How does a binder grip a helical surface where greasy leucines and aromatic rings sit beside charged and polar side chains? It has to cover the hydrocarbon while leaving the polar groups either a partner or access to water. That was the problem posed by mobilization protein MbeD from Escherichia coli.

The target sequence was: MTELETHLLNALEQLQQDYMQRLSEWESAFVELQKMFSLTQRDNAMLNERVMQLSQQVQHLSEQTERLSQLYSENWR

The starting point, a 75-residue minibinder with two helices, was: SPPPGTPAGIARELEEPDRATRRGLEDIVSVLSALIESFKEELEEAESEEEREEVAALLAWARRLRRRNLRALGL

Computed backbone of the complex, before any changes:
């Protein structure tokens, strides 16, 4: 009777340790997720800044092209 | 659904296994609670000091495991 009860508690302890290890592994995965999210947010901010810079360059080039087009139109006359 | 490998996708992939693991720990708490009650009855019915000591050790062990489980669940 006591030997059987001892085996049962040993089995429950082993099962508990397995579940606790899995929970720890998943907590580590959540930490990695948070790291990935932070890096992604930083990369997004850098990309937004580069898009803003490129947009300004495109706007500048568009204005220069328009000026050249107007000069050619006027001078051809 | 979020694409695999993104932070949101990884969070989605972890939801079901995490719930299953926590449910497993809750089930172990339920079994341990039932065993603790059974051991209390055995302790009161023990016919010798040797039997009483053995059952008391099992009861203490089951209580330790139950506390460990509850701590892991944040309870």
């Amino acid at each position: 009777m006591t030997e059987l009860e001892t085996h049962l508690l040993n089995a429950l302890e082993q099962l508990q340790q397995d579940y606790m290890q899995r929970l720890s592994e998943w907590e580590s995965a959540f930490v990695e997720l948070q790291k990935m999210f932070s890096l992604t947010q930083r990369d997004n901010a850098m990309l937004n800044e580069r898009v803003m810079q490129l947009s300004q360059q495109v706007q500048h080039l568009s204005e220069q092209t328009e000026r050249l087009s107007q000069l050619y139109s006027e001078n051809w006359r | 659904s979020p694409p695999p490998g993104t932070p949101a996708g990884i969070a989605r992939e972890l939801e079901e296994p995490d719930r299953a693991t926590r449910r497993g720990l809750e089930d172990i708490v339920s079994v341990l609670s039932a065993l603790i009650e059974s051991f209390k009855e055995e302790l009161e019915e023990a016919e010798s000091e040797e039997e009483r000591e053995e059952v008391a050790a099992l009861l203490a062990w089951a209580r330790r495991l139950r506390r460990r489980n509850l701590r892991a669940l944040g309870l």

All the structures and binding effects here were predicted by computer, and none was measured. Each design was made from, and compared with, the best so far, which we will call the working design.

We began with G24F and W61N. The binder's Gly24, on its first helix, grazed target Tyr19, while Trp61, on its second, lay against target Thr6, Leu9 and Asn10. The pair was expected to hurt badly, and no reliable binding arrangement emerged. Losing the broad indole ring or crowding position 24 could have been responsible.

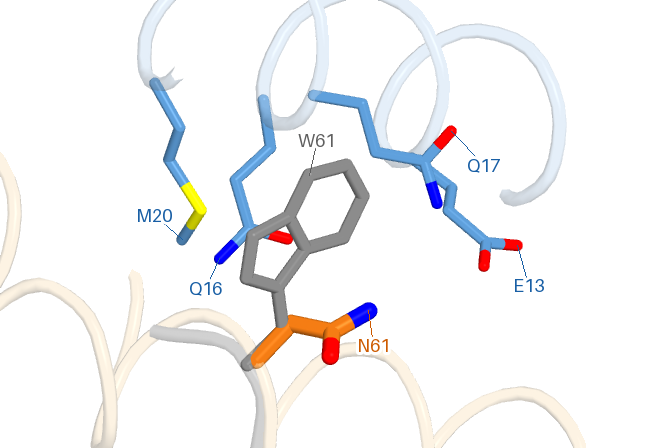
W61N overlaid on the new pose, with the old side chain gray, the new one orange, and target Glu13, Gln16, Gln17 and Met20 blue. Only one of the repeated predictions is pictured each time, with dashes for its possible hydrogen bonds; only those that persist from model to model count as bonds in the text.

Next came L58N and N69H on the second helix, where Leu58 touched target Glu5 and Leu9, and Asn69 hydrogen-bonded to target Gln16. These mutations were expected to hurt. The binder's placement became uncertain, leaving no contacts to explain why.

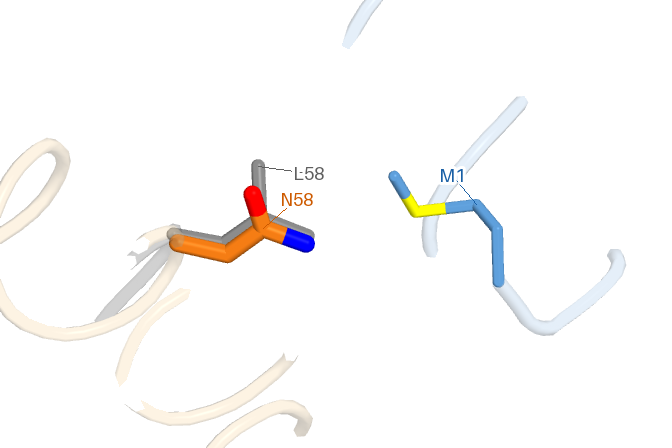
L58N overlaid on the new pose, with target Met1.

Another design combined A8W, P17M, L58T and W61Y. Binder Ala8 had no regular partner, Pro17 met target Trp26, and Leu58 and Trp61 shared target Leu9. No real difference was expected. Trp8 reached target Phe37, Met17 kept the proline's partner, and Thr58 made only glancing contact. Tyr61 covered target Leu9 and hydrogen-bonded to target Asn10 and Glu13, suggesting that another large aromatic could serve here.

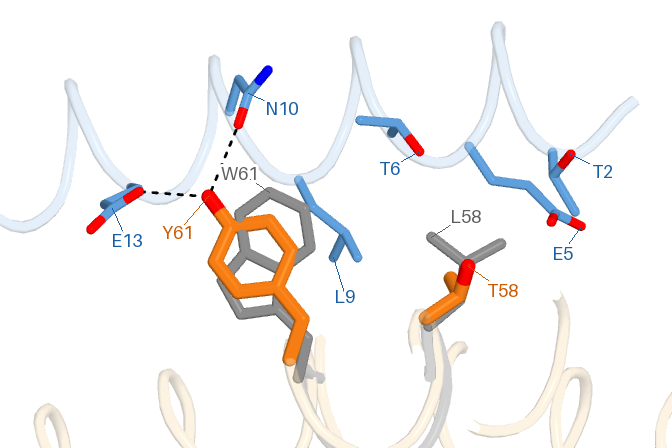
W61Y and L58T, with target Glu5, Leu9, Asn10 and Glu13.

What about P17M with W61V, replacing the proline against target Trp26 and the tryptophan over target Leu9? This was expected to hurt, and gave no trustworthy pose. A short, branched valine probably could not span the surface that a ring had covered.

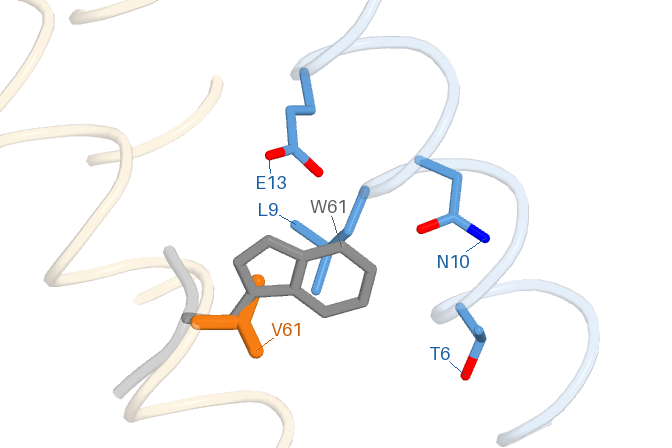
W61V, with target Thr6, Leu9, Asn10 and Glu13.

P7W and T21F put aromatics on the first helix, where Pro7 touched target Phe37 and Thr21 sat among target Tyr19, Leu23 and Trp26. The expected effect was neutral. Trp7 added target Thr40, while Phe21 traded target Trp26 for Arg22. One salt bridge formed elsewhere and another broke, so gains and losses may have cancelled.

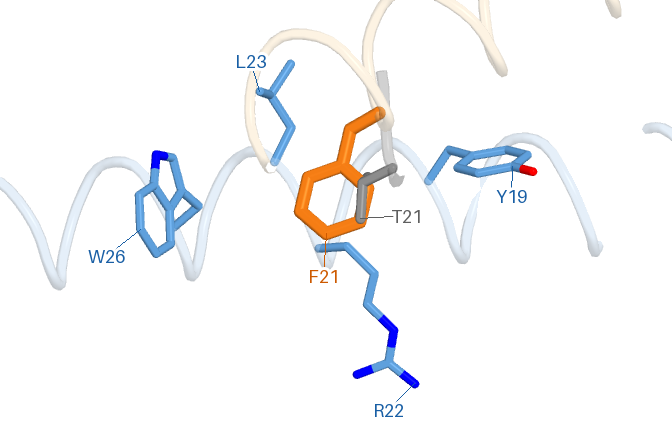
T21F, with target Tyr19, Arg22, Leu23 and Trp26.

P7S and L58Q placed polar groups where the binder had touched target Phe37, Glu5 and Leu9. Together they were expected to hurt. Lost hydrophobic contact was a plausible cause, though the complex was too uncertain to show it.

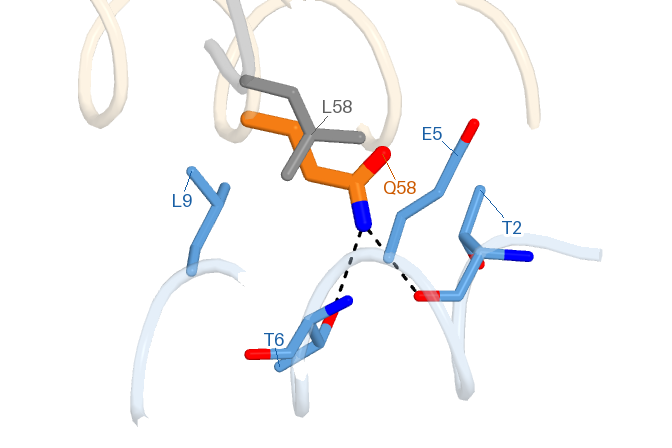
L58Q, with target Thr2, Glu5, Thr6 and Leu9.

Then came F39Y and E42D. Binder Phe39 rested on target Glu5 and Leu9, and Glu42 held its negative charge near that same glutamate. Binding was expected to stay about level. Tyr39 kept only target Glu5, and Asp42 presumably left the repulsion unresolved.

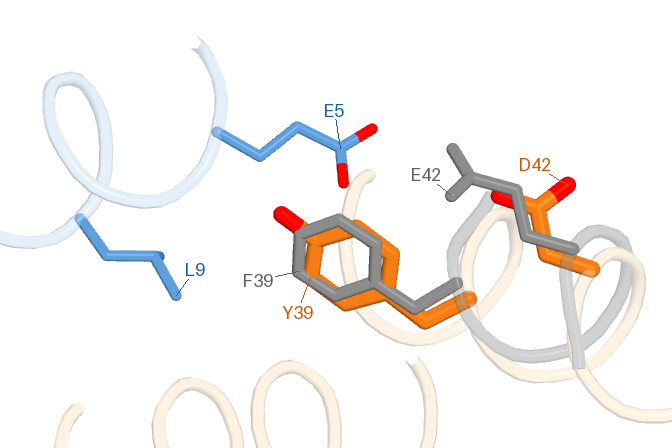
F39Y and E42D, with target Glu5 and Leu9.

T21L and R23E changed the threonine among target Tyr19, Leu23 and Trp26, and an arginine with no lasting contact. This was expected to help, and became the working design. Leu21 lay against target Arg22 and Leu23, while the binder's own Arg22 formed a salt bridge to target Glu27. Leucine likely suited this largely hydrocarbon patch better than a hydroxyl did, although binder Glu23, still without a partner, may have contributed indirectly.

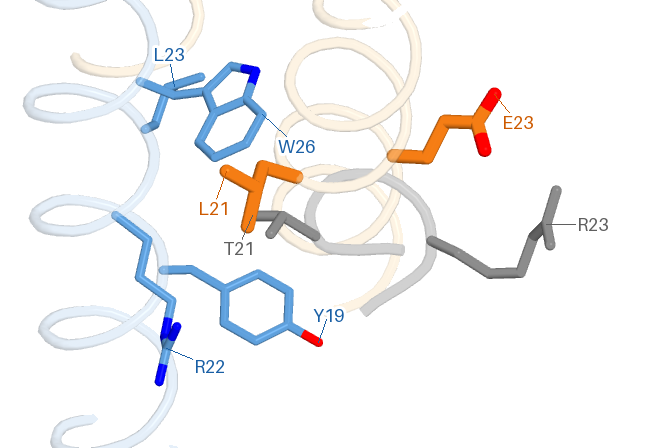
T21L and R23E, with target Tyr19, Arg22, Leu23 and Trp26.

On that background, I10K and L58N replaced an isoleucine brushing target Leu33 and the leucine on target Glu5 and Leu9. They were expected neither to help nor to hurt. Lys10 leaned on target Leu33, perhaps through its hydrocarbon stem, and Asn58 retained target Leu9, so leucine appeared dispensable at 58.

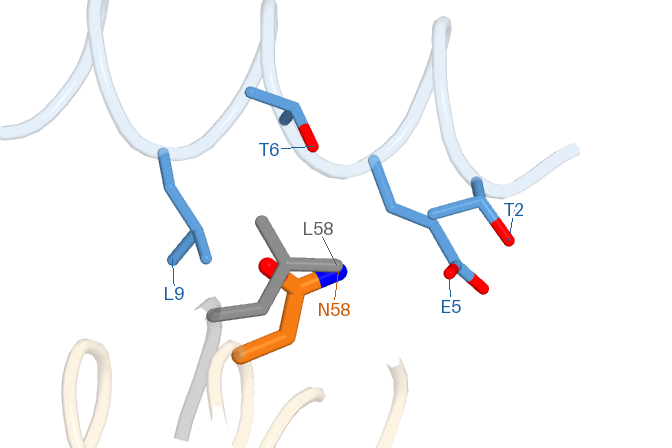
L58N, with target Thr2, Glu5, Thr6 and Leu9.

E15M and L65W followed. Binder Glu15 skimmed target Phe30, while Leu65 touched target Glu13 and made a backbone hydrogen bond with target Gln16. The mutations were expected to hurt severely, and no dependable complex emerged. Tryptophan may have been too bulky for the leucine's space.

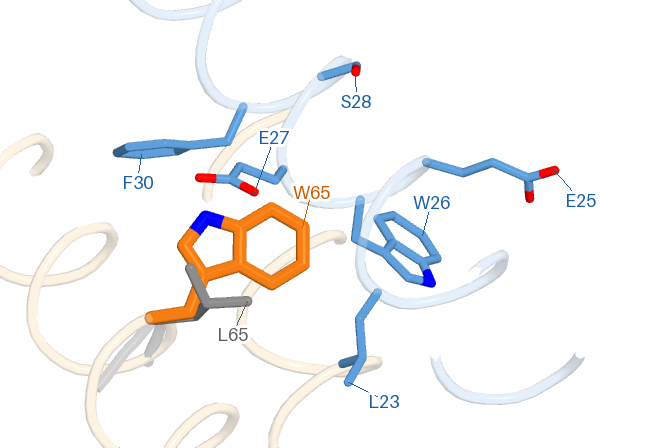
L65W overlaid on the new pose, with target Leu23, Trp26, Glu27 and Phe30.

In the design with L25V and A62L, the outgoing leucine had covered target Tyr19 and Met20, and the alanine had just reached target Leu9. This was expected to hurt greatly. With the pose unresolved, shorter reach at 25 and crowding at 62 were only guesses.

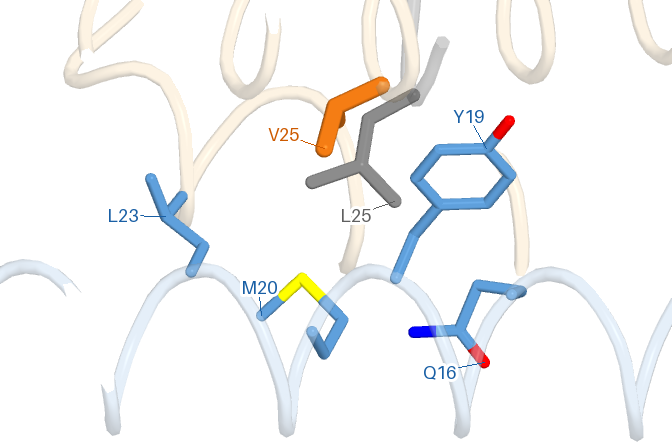
L25V, with target Gln16, Tyr19, Met20 and Leu23.

E23R, L25I, D27G and W61H arrived together. Binder Glu23 and Asp27 lacked steady partners, Leu25 covered target Tyr19 and Met20, and Trp61 stretched from target Thr6 to a hydrogen bond with target Glu13. The set was expected to hurt badly, leaving no credible pose. Glycine might have loosened the helix, and isoleucine or histidine might have fitted poorly.

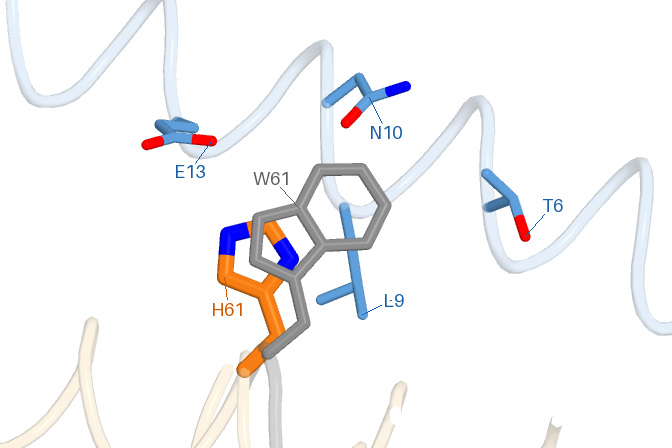
W61H, with target Thr6, Leu9, Asn10 and Glu13.

Now consider E42D, E44A, L58N and N69Y. Binder Glu42 sat near target Glu5, Glu44 had no partner, Leu58 met target Glu5 and Leu9, and Asn69 rested on target Gln16. The combination was expected to help, and all four mutations were carried forward. The binder shifted, with Tyr69 hydrogen-bonding to target Gln16 and Ala20 making a backbone hydrogen bond with target Arg22. Asn58 merely grazed target Met1, and Asp42 still faced a like charge. The benefit may have come from the new seating as a whole.

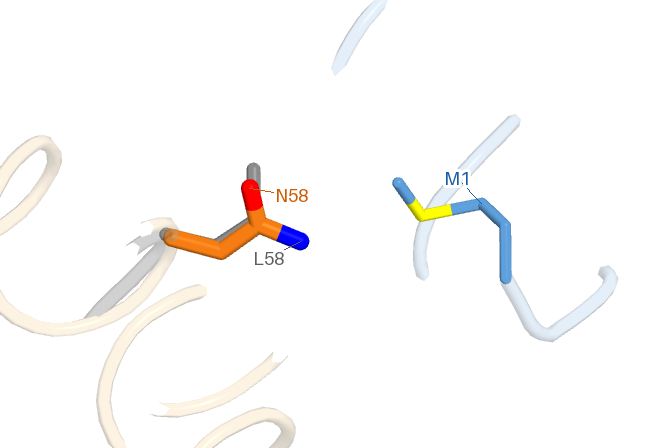
L58N overlaid on the new pose, with target Met1.

From there, L25I and F39Y altered the side chains resting on target Tyr19 and Glu5, respectively. They were expected to hurt a great deal, and the binder could not be placed reliably. Since Tyr39 had been tolerated earlier, suspicion fell on isoleucine, which branches close to the backbone, though the background had also changed.

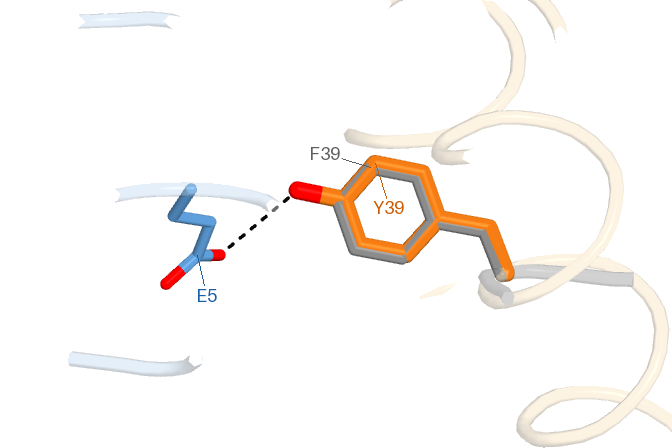
F39Y overlaid on the new pose, with target Glu5.

T6V and L35M changed a loop threonine without stable contacts and a leucine nestled against target Glu5, Leu8 and Leu9. The pair was expected to hurt sharply. No convincing pose remained, but flexible methionine may have filled that space less snugly.

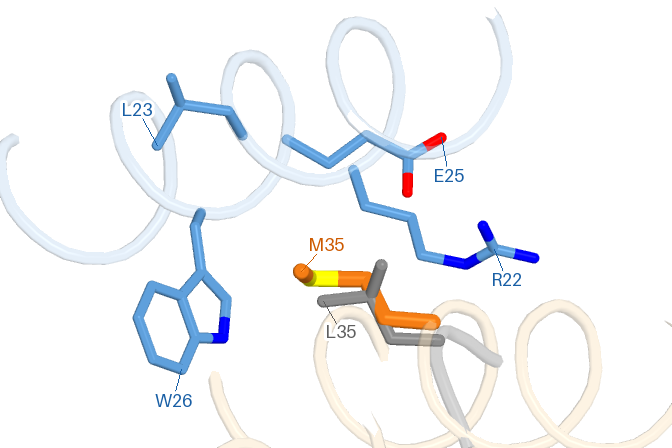
L35M overlaid on the new pose, with target Arg22, Leu23, Glu25 and Trp26.

The next design carried A20E, D27A, I28M and S30A. Binder Ala20 had its backbone bond with target Arg22, Asp27 touched target Leu15, Ile28 spanned target Leu15, Gln16 and Tyr19, and Ser30 had no partner. Little change was expected. Glu20 formed a salt bridge with target Arg22, Ala27 kept its contact, and Met28 added target Leu12. Packing lost elsewhere possibly offset these gains.

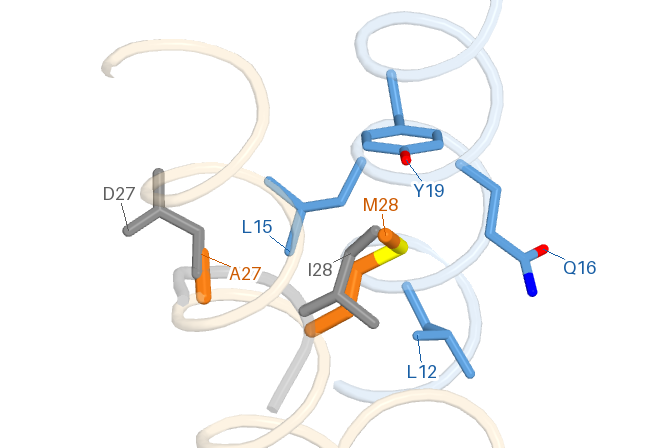
I28M and D27A, with target Leu12, Leu15, Gln16 and Tyr19.

D18T came with three reversions, L21T, E23R and Y69N. Binder Asp18 and Glu23 brushed target Trp26 and Arg22, respectively; Leu21 sat among target Tyr19, Arg22, Leu23 and Trp26; and Tyr69 hydrogen-bonded to target Gln16. This was expected to hurt heavily. The pose moved, Thr21 kept only target Tyr19 and Leu23, and Asn69 touched its partner without the hydrogen bond. Those losses suggested that leucine and tyrosine mattered, without isolating either.

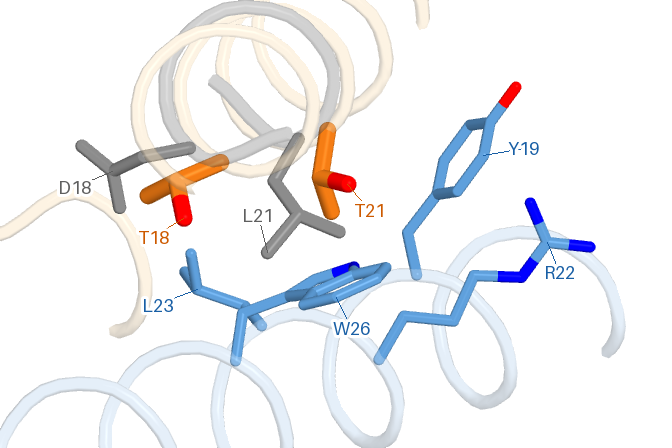
L21T and D18T overlaid on the new pose, with target Tyr19, Arg22, Leu23 and Trp26.

E23W and L25V replaced the glutamate skimming target Arg22 and the leucine on target Tyr19. They were expected to hurt. Trp23 found no steady partner and Val25 still reached the tyrosine, so the contacts offered little explanation. Still, every design that replaced binder Leu25 had fared worse.

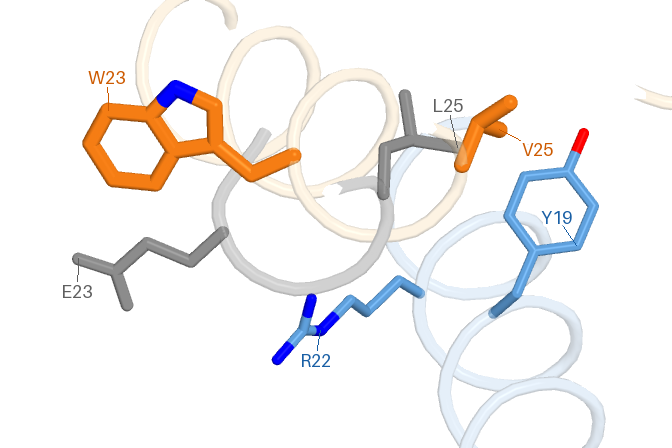
L25V and E23W, with target Tyr19 and Arg22.

P17G and A34L changed the proline against target Trp26 and an alanine against target Leu8. These mutations were expected to help, and joined the working design. Leu34 kept the alanine's partner, while Gly17 hardly touched target Trp26, which gained a backbone hydrogen bond with binder Leu14. The larger side chain may have buried more hydrocarbon, and removing proline may have let the helix settle.

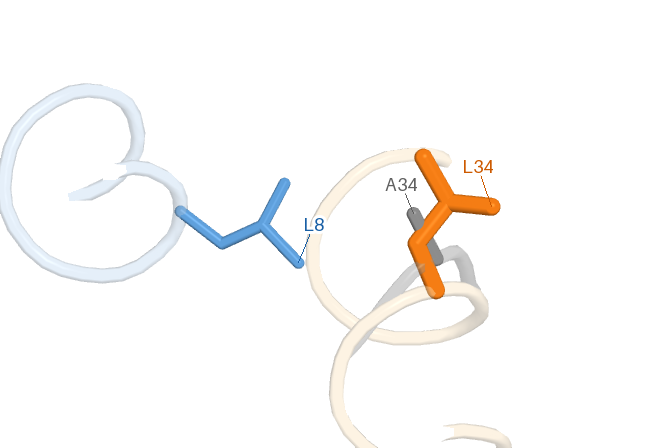
A34L, with target Leu8.

That was the best design overall, carrying P17G, T21L, R23E, A34L, E42D, E44A, L58N and N69Y. It was predicted to bind far better than the start, with moderate confidence in its interface.

Its sequence was: SPPPGTPAGIARELEEGDRALREGLEDIVSVLSLLIESFKEDLAEAESEEEREEVAANLAWARRLRRRYLRALGL

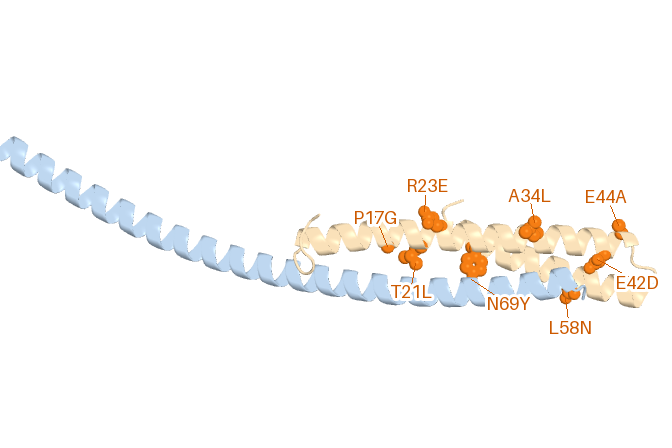
The final complex, with the target pale blue, the binder pale orange and the mutated side chains as orange spheres.

So what did this target want? The predictions favored a long hydrophobic stripe on the binder's first helix: Ile10 and Leu14 near target Leu33, Leu21 and Leu25 around target Tyr19, and Ile28, Val31, Leu32, Leu34 and Leu35 along target Leu15, Leu12 and Leu8. On the second helix they favored a large aromatic at 61 over target Leu9, and a tyrosine at 69 hydrogen-bonding to target Gln16. Binder Ala20 and Ser38 supplied hydrogen bonds with target Arg22 and Glu5, while binder position 17 accepted glycine and 58 could be polar.

The predictions disfavored designs with valine or isoleucine at binder position 25, asparagine, valine or histidine at 61, methionine at 35, tryptophan at 65, or a return to threonine at 21. Because mutations always came in groups, each of these preferences remained an inference.